# Reading a Binder's Grip on bL9, One Swap at a Time

The target is bL9, a protein of the large ribosomal subunit in bacteria, and the binder is a minibinder of 74 residues. The structures and binding effects described here are all computed rather than measured, and any of them could be mistaken.

Target sequence: MKVILLKDVKGLGKLGEIKNVADGYARNFLIKNKLALEATESNIKYVKSQLDALQKKNERKFENAKELKEVIESLNVVIKAKAGESGKLFGSITSEDIALALKEQHNLEIDKKIIETEPIKLVGEYIVDVRLGMNVIAKLKVKIESDCP

Starting binder sequence: GRAERIRQLRLIIKFVLRQMEREVQVLEEKLERAKGGSAADRRARRAARAAFRGNMIELSKNLNIYQRELAALQ

Backbone model:
């Protein structure tokens, strides 16, 4: 049976490719799990239209990610925390604390899950990676200051 | 300082305005793909318009916040 793929399928092919496979594999796995359609003329037209839409969406996402990177890299985030004489924090600063600071200081909502940092335990200046998708990474400047007195 | 914040706000506002432009493009593409008379096409167009309205409301709220802050600094 000839099928057109709706997704990348490991060991078989990529989205939009037409593959000739055993009928049982096509019907009971690929088509059943919405990984492919039978390669009829109308299904090929449908899949190619969906692929074009996906490609345009990805191009827009990449441009969005590049522009958001520029915004993020222009920002300064300052977090005040209690610290001892050595500059060691009594707790730690996590990606959740950084996401909250971005919202509070810049009204920028960033999911804590895309902020990559180990817990920060010392005052100082840090650069934190923010994964924006499409292989775009923004470098966010974070300053951890000791709370005055 | 003030000058740096003005620069930051201009970048953020530019980003939000481009997101609004992209929402218009996405709506136009979805309406074009569903321009027929079928029930599925009508449902797709209704869903596209609803998503557009919701997204534009949120973008407009954010834009207003940034524009007010920028005006206060100028």
């Amino acid at each position: 049976m000839k099928v057109i793929l709706l997704k990348d399928v490991k060991g078989l092919g990529k989205l939009g490719e037409i593959k000739n496979v055993a009928d049982g594999y096509a019907r009971n796995f690929l088509i059943k799990n919405k990984l492919a359609l039978e390669a009829t003329e109308s299904n090929i037209k449908y899949v190619k239209s969906q692929l074009d839409a996906l490609q345009k969406k990805n191009e827009r996402k990449f441009e969005n990610a590049k522009e958001l990177k520029e915004v993020i890299e222009s920002l300064n985030v300052v977090i005040k925390a209690k610290a001892g004489e050595s500059g060691k924090l009594f707790g730690s600063i996590t990606s959740e604390d950084i996401a909250l600071a971005l919202k509070e200081q810049h009204n920028l909502e960033i999911d804590k899950k895309i902020i990559e940092t180990e817990p920060i335990k010392l005052v100082g200046e840090y650069i934190v990676d923010v994964r924006l998708g499409m292989n775009v990474i923004a470098k966010l400047k974070v300053k951890i200051e000791s709370d005055c007195p | 300082g003030r000058a740096e914040r003005i620069r930051q706000l201009r970048l953020i506002i530019k980003f939000v305005l481009r997101q609004m432009e992209r929402e218009v493009q996405v709506l136009e593409e979805k309406l074009e793909r569903a321009k027929g008379g079928s029930a599925a096409d009508r449902r797709a167009r209704r869903a596209a318009r609803a998503a557009f309205r919701g997204n534009m409301i949120e973008l407009s709220k954010n834009l207003n916040i940034y524009q007010r802050e920028l005006a206060a600094l100028q």

The site is mostly one face of a long target helix, running from R60 to S74 and continuing into the loop residues L75 and N76. A second patch, Q105 to N107 with E109 nearby, lies beside the end of that helix. The helix is rich in acids (E63, E67, E70), with one basic residue, R60, at its far end and a greasy pair, L68 and V71, in the middle.

The binder's helix 1 covers most of this. R5 hydrogen-bonds to the target's H106, Q8 to the backbone of S74, and Q19 to N64. F15 sits against N64, E67, L68 and V71. R18 and R22 form salt bridges with E67, and E29 forms one with R60. From helix 2, I65 and Y66 reach N107. This starting design is the first baseline.

## Q to M at position 19

Start with a single swap in the middle of helix 1. The binder's Q19 hydrogen-bonds to the target's N64. Methionine is similar in length but has no amide. Which binds the target more strongly, the mutant or the baseline?

The baseline, by prediction. The mutant's pose can't be trusted, so its new contacts are unknown. A likely reason is that methionine can't replace the hydrogen bond to polar N64. The baseline stays as it was.

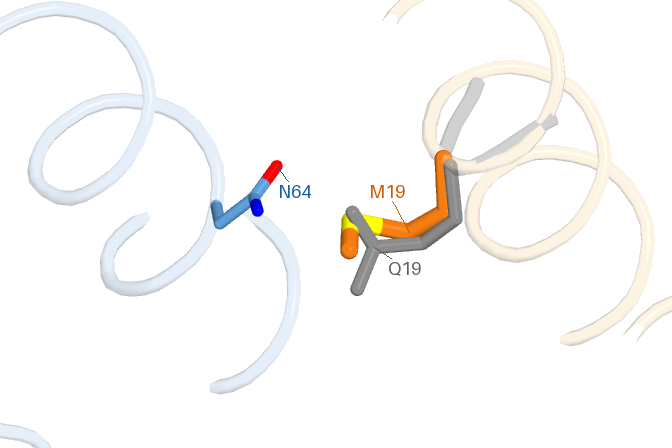
Q19M laid onto the earlier design's pose, with the old side chain gray, the new one orange and the target's N64 blue. Only one of the repeated predictions is pictured each time, with dashes for its possible hydrogen bonds; some don't hold up in repeat predictions, and the text doesn't count them.

## R to H at position 5, Q to Y at 8, R to E at 22, Y to W at 66

Now four swaps together. On helix 1, R5 hydrogen-bonds to the target's H106, Q8 holds the backbone of S74 and rests on S74 and L75, and R22 lies along R60 and N64, hydrogen-bonding to N64 and pairing with E67. On helix 2, Y66 hydrogen-bonds to the backbone of H106 and N107. Is this mutant a stronger binder?

No, it is predicted to be weaker, and the model offers no dependable placement for the new side chains. The glutamate at 22 probably hurts, since it would put a negative charge near the target's E67, but the four effects can't be separated. The baseline is unchanged.

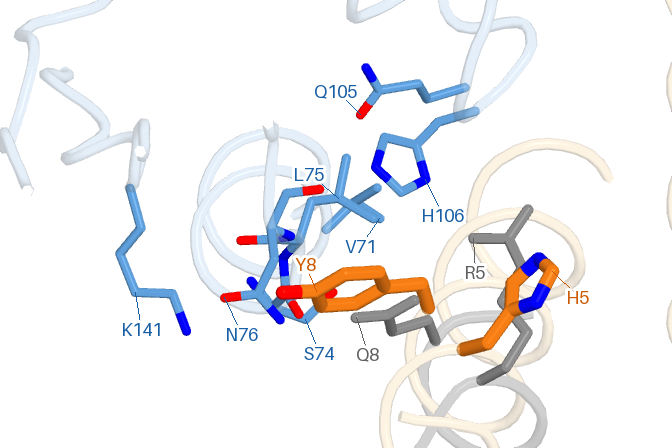
Q8Y and R5H laid onto the earlier design's pose, with the target's V71, S74, L75, N76, Q105, H106 and K141.

## L to Q at position 11, R to N at 22, R to W at 33, I to L at 65

Here L11 lies against the target's E70, R22 makes the contacts just described, R33 only grazes A53, and I65 on helix 2 sits against N107. Does changing all four affect how the binder holds the target?

It seems to: binding is expected to weaken. No reliable pose comes with the mutant, so the replacements' contacts stay unknown. Asparagine at 22 is uncharged and can't form a salt bridge with E67, which may be part of the loss. The same baseline goes forward.

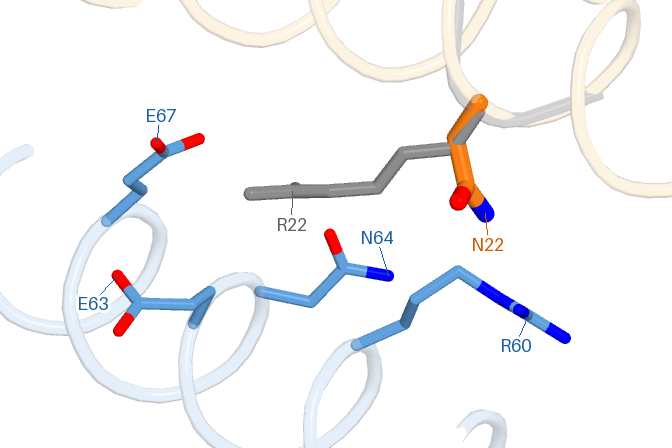
R22N laid onto the earlier design's pose, with the target's R60, E63, N64 and E67.

## R to L at position 10, K to R at 14, F to Y at 15, V to I at 16

This cluster sits around the middle of helix 1. Only F15 has a steady grip on the target, against N64, E67, L68 and V71; R10, K14 and V16 have none. Tyrosine keeps the aromatic ring and adds a hydroxyl. Which should bind more strongly, mutant or baseline?

The model favors the baseline. It can't place the mutant with confidence, and the old contacts don't explain the result, because three of the four positions weren't touching the target. Tyrosine at 15 can't be blamed on this evidence alone. The baseline remains in place.

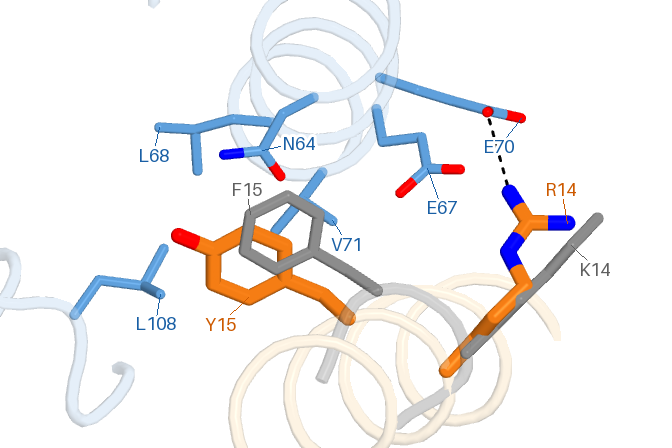
F15Y and K14R beside the target's N64, E67, L68, E70, V71 and L108.

## Q to E at position 25

A lone swap again. Q25, on helix 1, has no steady contact with the target. Glutamate is nearly the same size but carries a negative charge. Is the mutant a stronger binder?

No, a weaker one is predicted. With no contact at Q25 to lose, and no trustworthy pose for E25, the contacts leave the result unexplained. It is still a useful caution: a position that looks idle isn't always free to change. The baseline is kept.

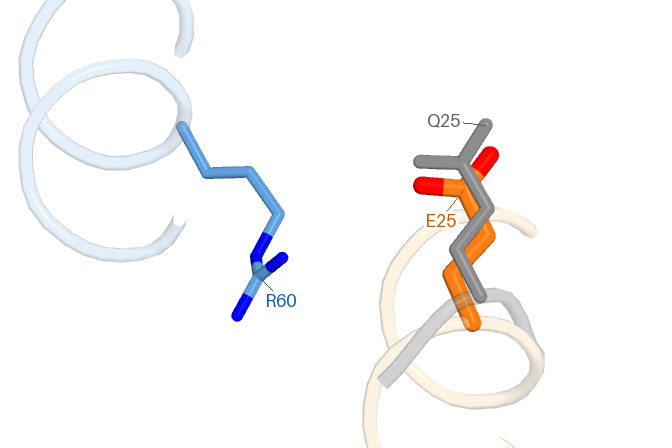
Q25E beside the target's R60.

## L to Y at position 11, R to E at 18, R to K at 22, E to K at 29

Three of these four swaps touch charge pairs. R18 lies against the target's E67 and forms a salt bridge with it, as does R22. E29 pairs with R60, and L11 rests on E70. The mutant reverses the charge at 18 and 29, keeps it at 22, and puts a larger aromatic at 11. Does this change the binding?

It appears to, for the worse, in the prediction. The mutant's contacts can't be read, but the likely trouble is like charges facing each other: E18 toward E67, and K29 toward R60. The baseline holds.

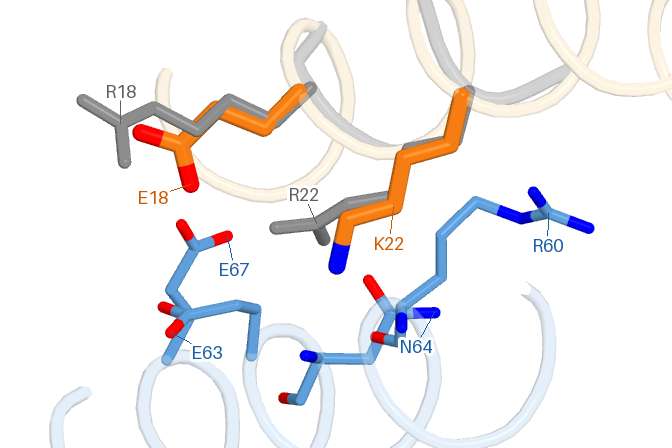
R22K and R18E laid onto the earlier design's pose, with the target's R60, E63, N64 and E67.

## E to Q at position 4, R to H at 5, N to H at 62, I to V at 65

These swaps sit around the second patch. E4 lightly meets the target's S74 and N76, R5 hydrogen-bonds to H106, N62 brushes N107, and I65 sits against N107. Put the mutant and the baseline side by side: which is the stronger binder?

The baseline is, according to the model, which finds no convincing arrangement for the mutant. Histidine is shorter than arginine and may not keep the link to H106, though three other swaps came with it. The baseline carries on.

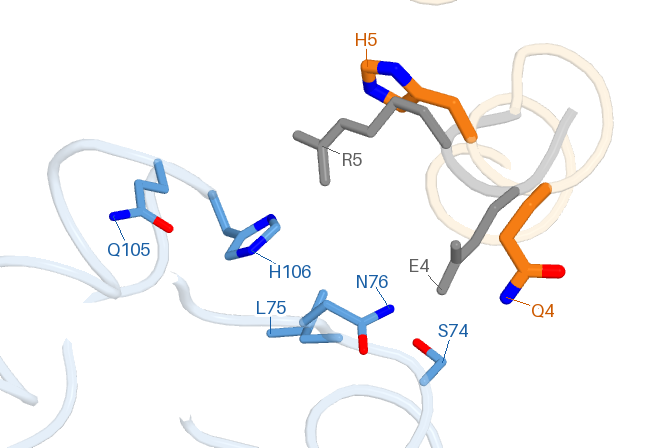
R5H and E4Q beside the target's S74, L75, N76, Q105 and H106.

## F to K at position 15, R to H at 33, Y to K at 66

F15 covers the target's greasy L68 and V71 along with N64 and E67. R33 just reaches A53, and Y66 hydrogen-bonds to the backbone of H106 and N107. Two aromatics now become lysines. Would this mutant bind more strongly?

No, the prediction is weaker binding, with no pose worth reading. Lysine's charge probably suits L68 and V71 poorly, even with E67 close by, but the swap at 15 wasn't tested alone. The baseline stands.

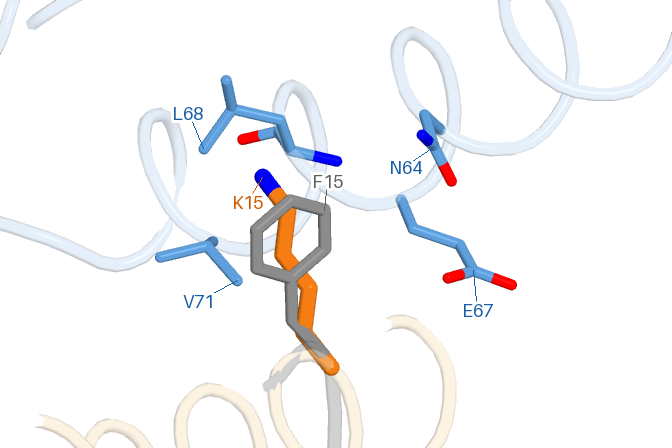
F15K laid onto the earlier design's pose, with the target's N64, E67, L68 and V71.

## F to Y at position 15, A to R at 40, N to K at 62, Q to N at 74

Tyrosine returns at 15, where F15 meets the target's N64, E67, L68 and V71, this time in different company. N62 brushes N107, while A40 and Q74 have no steady contact. Does this set affect the binding?

It seems to: binding is predicted to improve. Y15 still lies against E67, L68 and V71, though no longer N64, and R22 loses its hydrogen bond to N64. K62 now comes lightly near E109, an opposite charge that may help a little. Otherwise the contacts don't account for the gain, and no single swap can claim it. All four carry forward, so the baseline now has Y15, R40, K62 and N74.

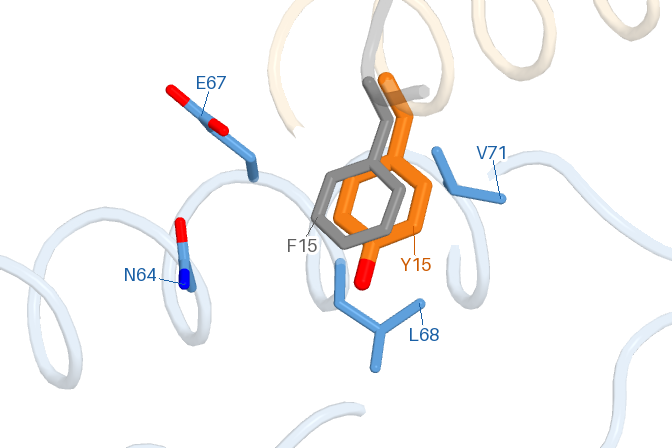
F15Y beside the target's N64, E67, L68 and V71.

## I to W at position 12, E to D at 29, Y to R at 66

In the new baseline, I12 lightly meets the target's V71 and L75, E29 pairs with R60, and Y66 hydrogen-bonds to the backbone of H106 and N107. The mutant brings a much bulkier side chain at 12, a shorter acid at 29 and a charged one at 66. Which comes out stronger?

The baseline, by a large predicted margin. Nothing firm can be said about the mutant's contacts. Tryptophan may simply be too big for the space I12 fills, but the other two swaps share the result. The baseline is retained.

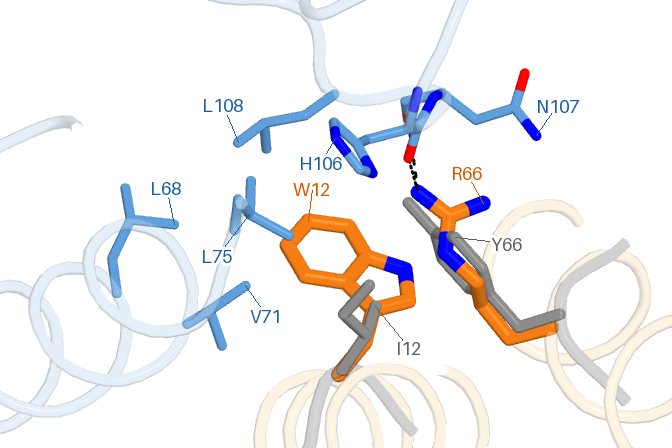
Y66R and I12W beside the target's L68, V71, L75, H106, N107 and L108.

## Q to Y at position 8, Y to M at 15, Q to N at 19

Q8 hydrogen-bonds to the backbone of the target's S74 and rests on S74 and L75. Y15 covers E67, L68 and V71, and Q19 hydrogen-bonds to N64. Asparagine at 19 keeps the amide on a shorter side chain. Is the mutant an improvement?

No, the model expects much weaker binding and can't settle the mutant's pose. N19 may fall short of N64, while M15 gives up the aromatic ring; which matters more is unknown. The baseline is the same as before.

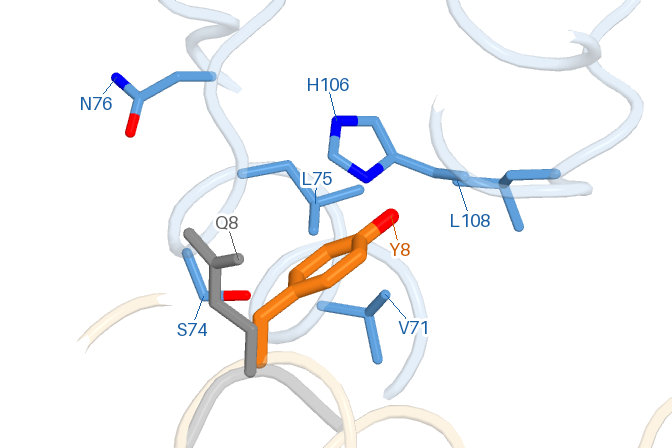
Q8Y laid onto the earlier design's pose, with the target's V71, S74, L75, N76, H106 and L108.

## L to I at position 11, R to Y at 22, R to N at 33, Y to F at 66

L11 rests on the target's E70. R22 now has only slight contact with R60 and N64, R33 hydrogen-bonds to Q50, and Y66 hydrogen-bonds to the backbone of H106 and N107. Phenylalanine at 66 removes just the hydroxyl. Do these swaps alter the binding?

They seem to, and the predicted loss is large. The new contacts can't be resolved. F66 can't make the side-chain hydrogen bonds that Y66 made, a plausible cost, but one tangled up with three others. The baseline is not replaced.

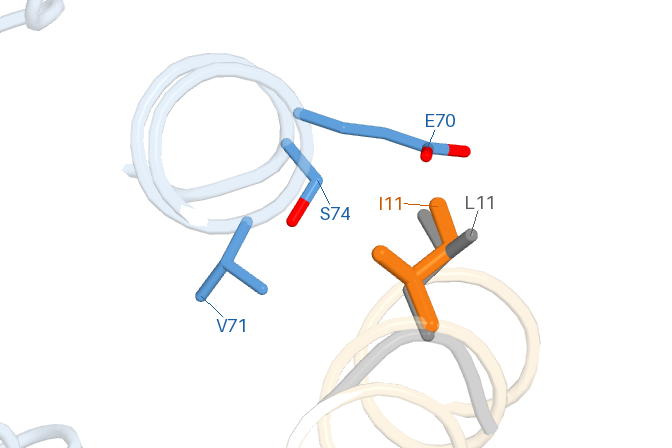
L11I beside the target's E70, V71 and S74.

## R to H at position 7, R to L at 18, R to E at 22

Three arginines on helix 1 change together. R18 forms a salt bridge with the target's E67, R22 lightly meets R60 and N64, and R7 has no steady contact. Between this mutant and the baseline, which holds on more tightly?

The baseline, and the predicted gap is wide. The mutant has no pose to rely on. The helix it faces is rich in acids, so removing positive charge, and adding a negative one at 22, probably costs binding. The baseline survives.

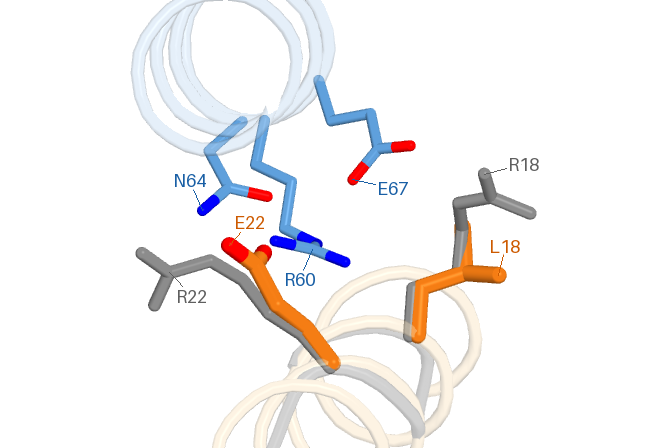
R22E and R18L laid onto the earlier design's pose, with the target's R60, N64 and E67.

## R to L at position 5

This swap stands alone. R5, near the start of helix 1, hydrogen-bonds to the target's H106. Leucine is greasy and uncharged. Is the R5L mutant a stronger binder?

No, it is predicted to be far weaker, and the model can't seat it reliably. Since nothing else changed, the loss belongs to this position. Leucine's side chain can't hydrogen-bond to H106, which is the likeliest reason. R5 stays in the baseline.

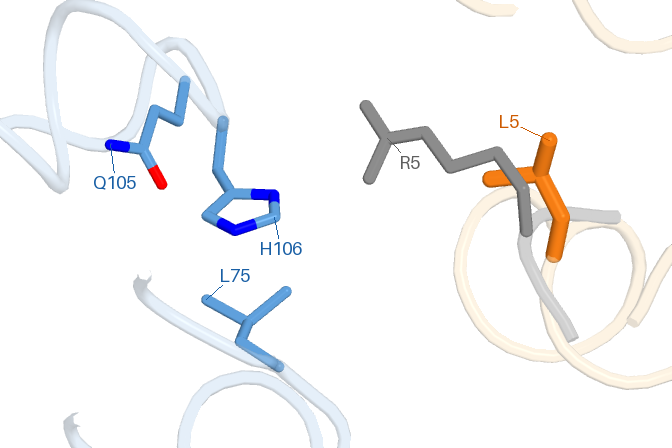
R5L beside the target's L75, Q105 and H106.

## R to N at position 5, Q to N at 8, Y to G at 15, E to Q at 29

Each of these residues works at the interface: R5 at the target's H106, Q8 at S74 and L75, Y15 at E67, L68 and V71, and E29 at R60. All four become smaller or lose charge. Does that change how the binder holds on?

It does in the model, which predicts much weaker binding and gives no usable picture of the mutant. Glycine has no side chain to cover L68 and V71, probably a serious loss, though not the only candidate. The baseline continues.

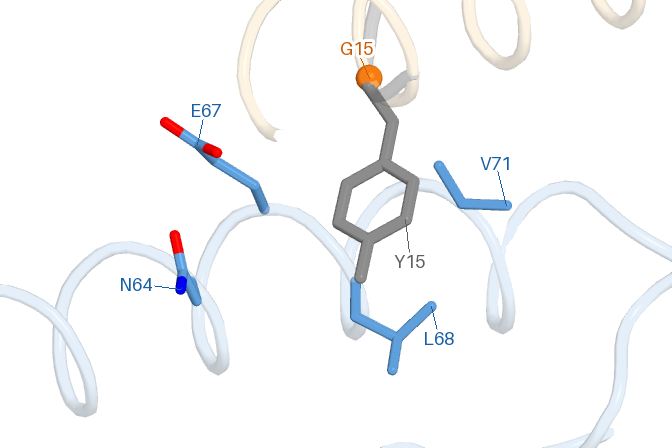
Y15G laid onto the earlier design's pose, with the target's N64, E67, L68 and V71.

## E to S at position 4, Y to L at 15, R to N at 22, E to W at 29

E4 lightly meets the target's N76, Y15 covers E67, L68 and V71, R22 has slight contact with R60 and N64, and E29 pairs with R60. Leucine keeps position 15 greasy but not aromatic. Which would you rank higher, mutant or baseline?

The baseline is again predicted to bind far more strongly, and the mutant's contacts remain uncertain. Tryptophan at 29 has no charge to offer R60, a probable part of the cost. The baseline stays put.

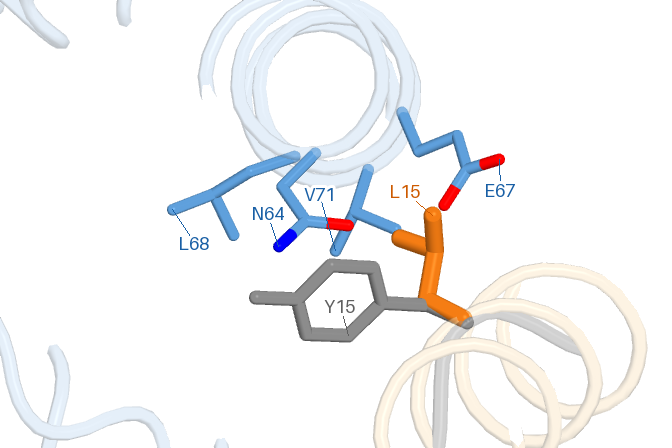
Y15L laid onto the earlier design's pose, with the target's N64, E67, L68 and V71.

## Y to H at position 66

One swap on helix 2. Y66 hydrogen-bonds to the backbone of the target's H106 and N107 and lies against N107. Histidine is smaller, still aromatic and more polar. Is this mutant a stronger binder?

Yes, stronger, the model predicts. Yet H66 has only light contact with H106 and N107, and the hydrogen bonds are gone. The contacts don't explain the gain, though with no other change it can be assigned to this swap. H66 joins the baseline.

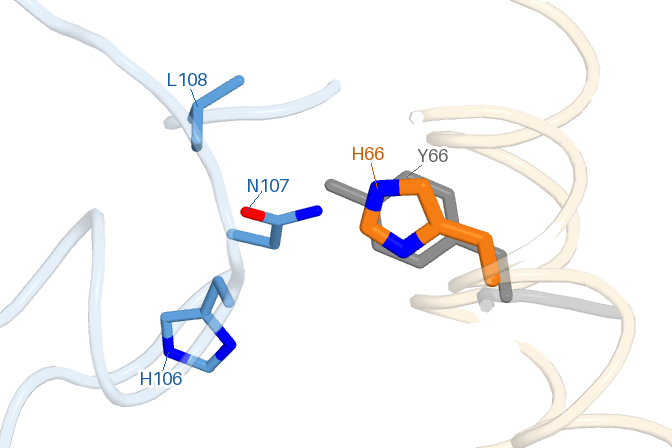
Y66H beside the target's H106, N107 and L108.

## I to L at position 12, E to Q at 28, G to A at 54

I12 lightly meets the target's V71, L75 and H106. E28 and G54 have no steady contact. Leucine is the same size as isoleucine with a different branching. Does the set affect binding?

It seems to, with an improvement predicted. L12 now sits firmly against V71, a greasy match that may contribute, and R5 gains a hydrogen bond to the backbone of Q105. The three swaps can't be told apart. All are kept, and this mutant is the overall best, predicted to bind far more strongly than the starting design.

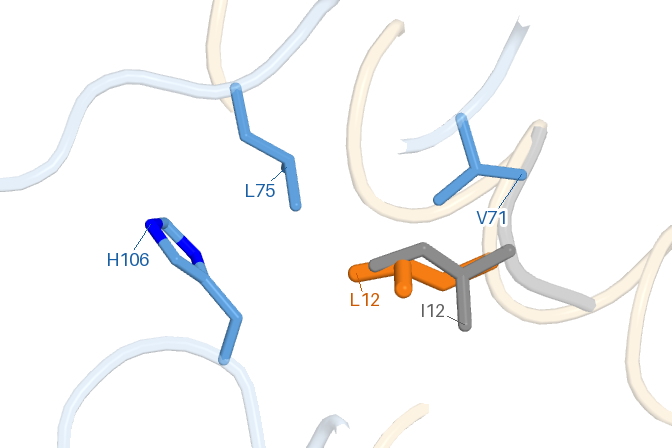
I12L beside the target's V71, L75 and H106.

Final binder sequence: GRAERIRQLRLLIKYVLRQMEREVQVLQEKLERAKGGSARDRRARRAARAAFRANMIELSKKLNIHQRELAALN

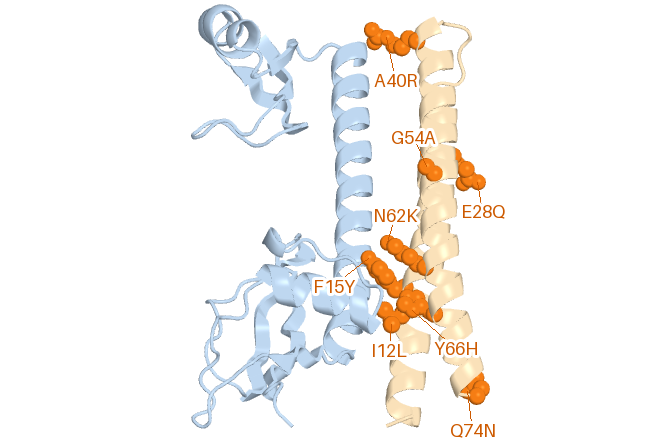
The whole final complex, target pale blue and binder pale orange, with the side chains that differ from the start as orange spheres.

## What this target wants from a binder

The predictions favor a helix that matches the target's long helix charge for charge. Facing E63 and E67, positions 18 and 22 call for arginine: every replacement tried at either came out weaker, including lysine at 22, though always alongside other swaps. At the far end, R60 calls for an acid, and glutamate at 29 outlasts D, K, Q and W with the same caveat.

Between the charges, the middle needs greasy cover. Position 15 favors an aromatic over L68 and V71. Tyrosine appears in one losing set and one winning set, so its edge over phenylalanine is unproven, while K, M, G and L all appear only in weaker mutants. Position 12 suits a mid-sized greasy residue such as leucine, and tryptophan there looks risky. Leucine at 11, against E70, was never bettered.

The polar contacts seem to need particular side chains. R5, at H106 and Q105, and Q19, at N64, have the clearest support, since R5L and Q19M each weakened binding alone. Q8, at S74, was also best left alone, but was only tested in company.

Helix 2 is harder to read. I65 against N107 was not improved by L or V in mixed sets, and histidine at 66 is favored despite its light touch. The things to avoid are acids facing E63 and E67, a basic residue facing R60, and the assumption that a residue without contacts, like Q25, can be changed freely.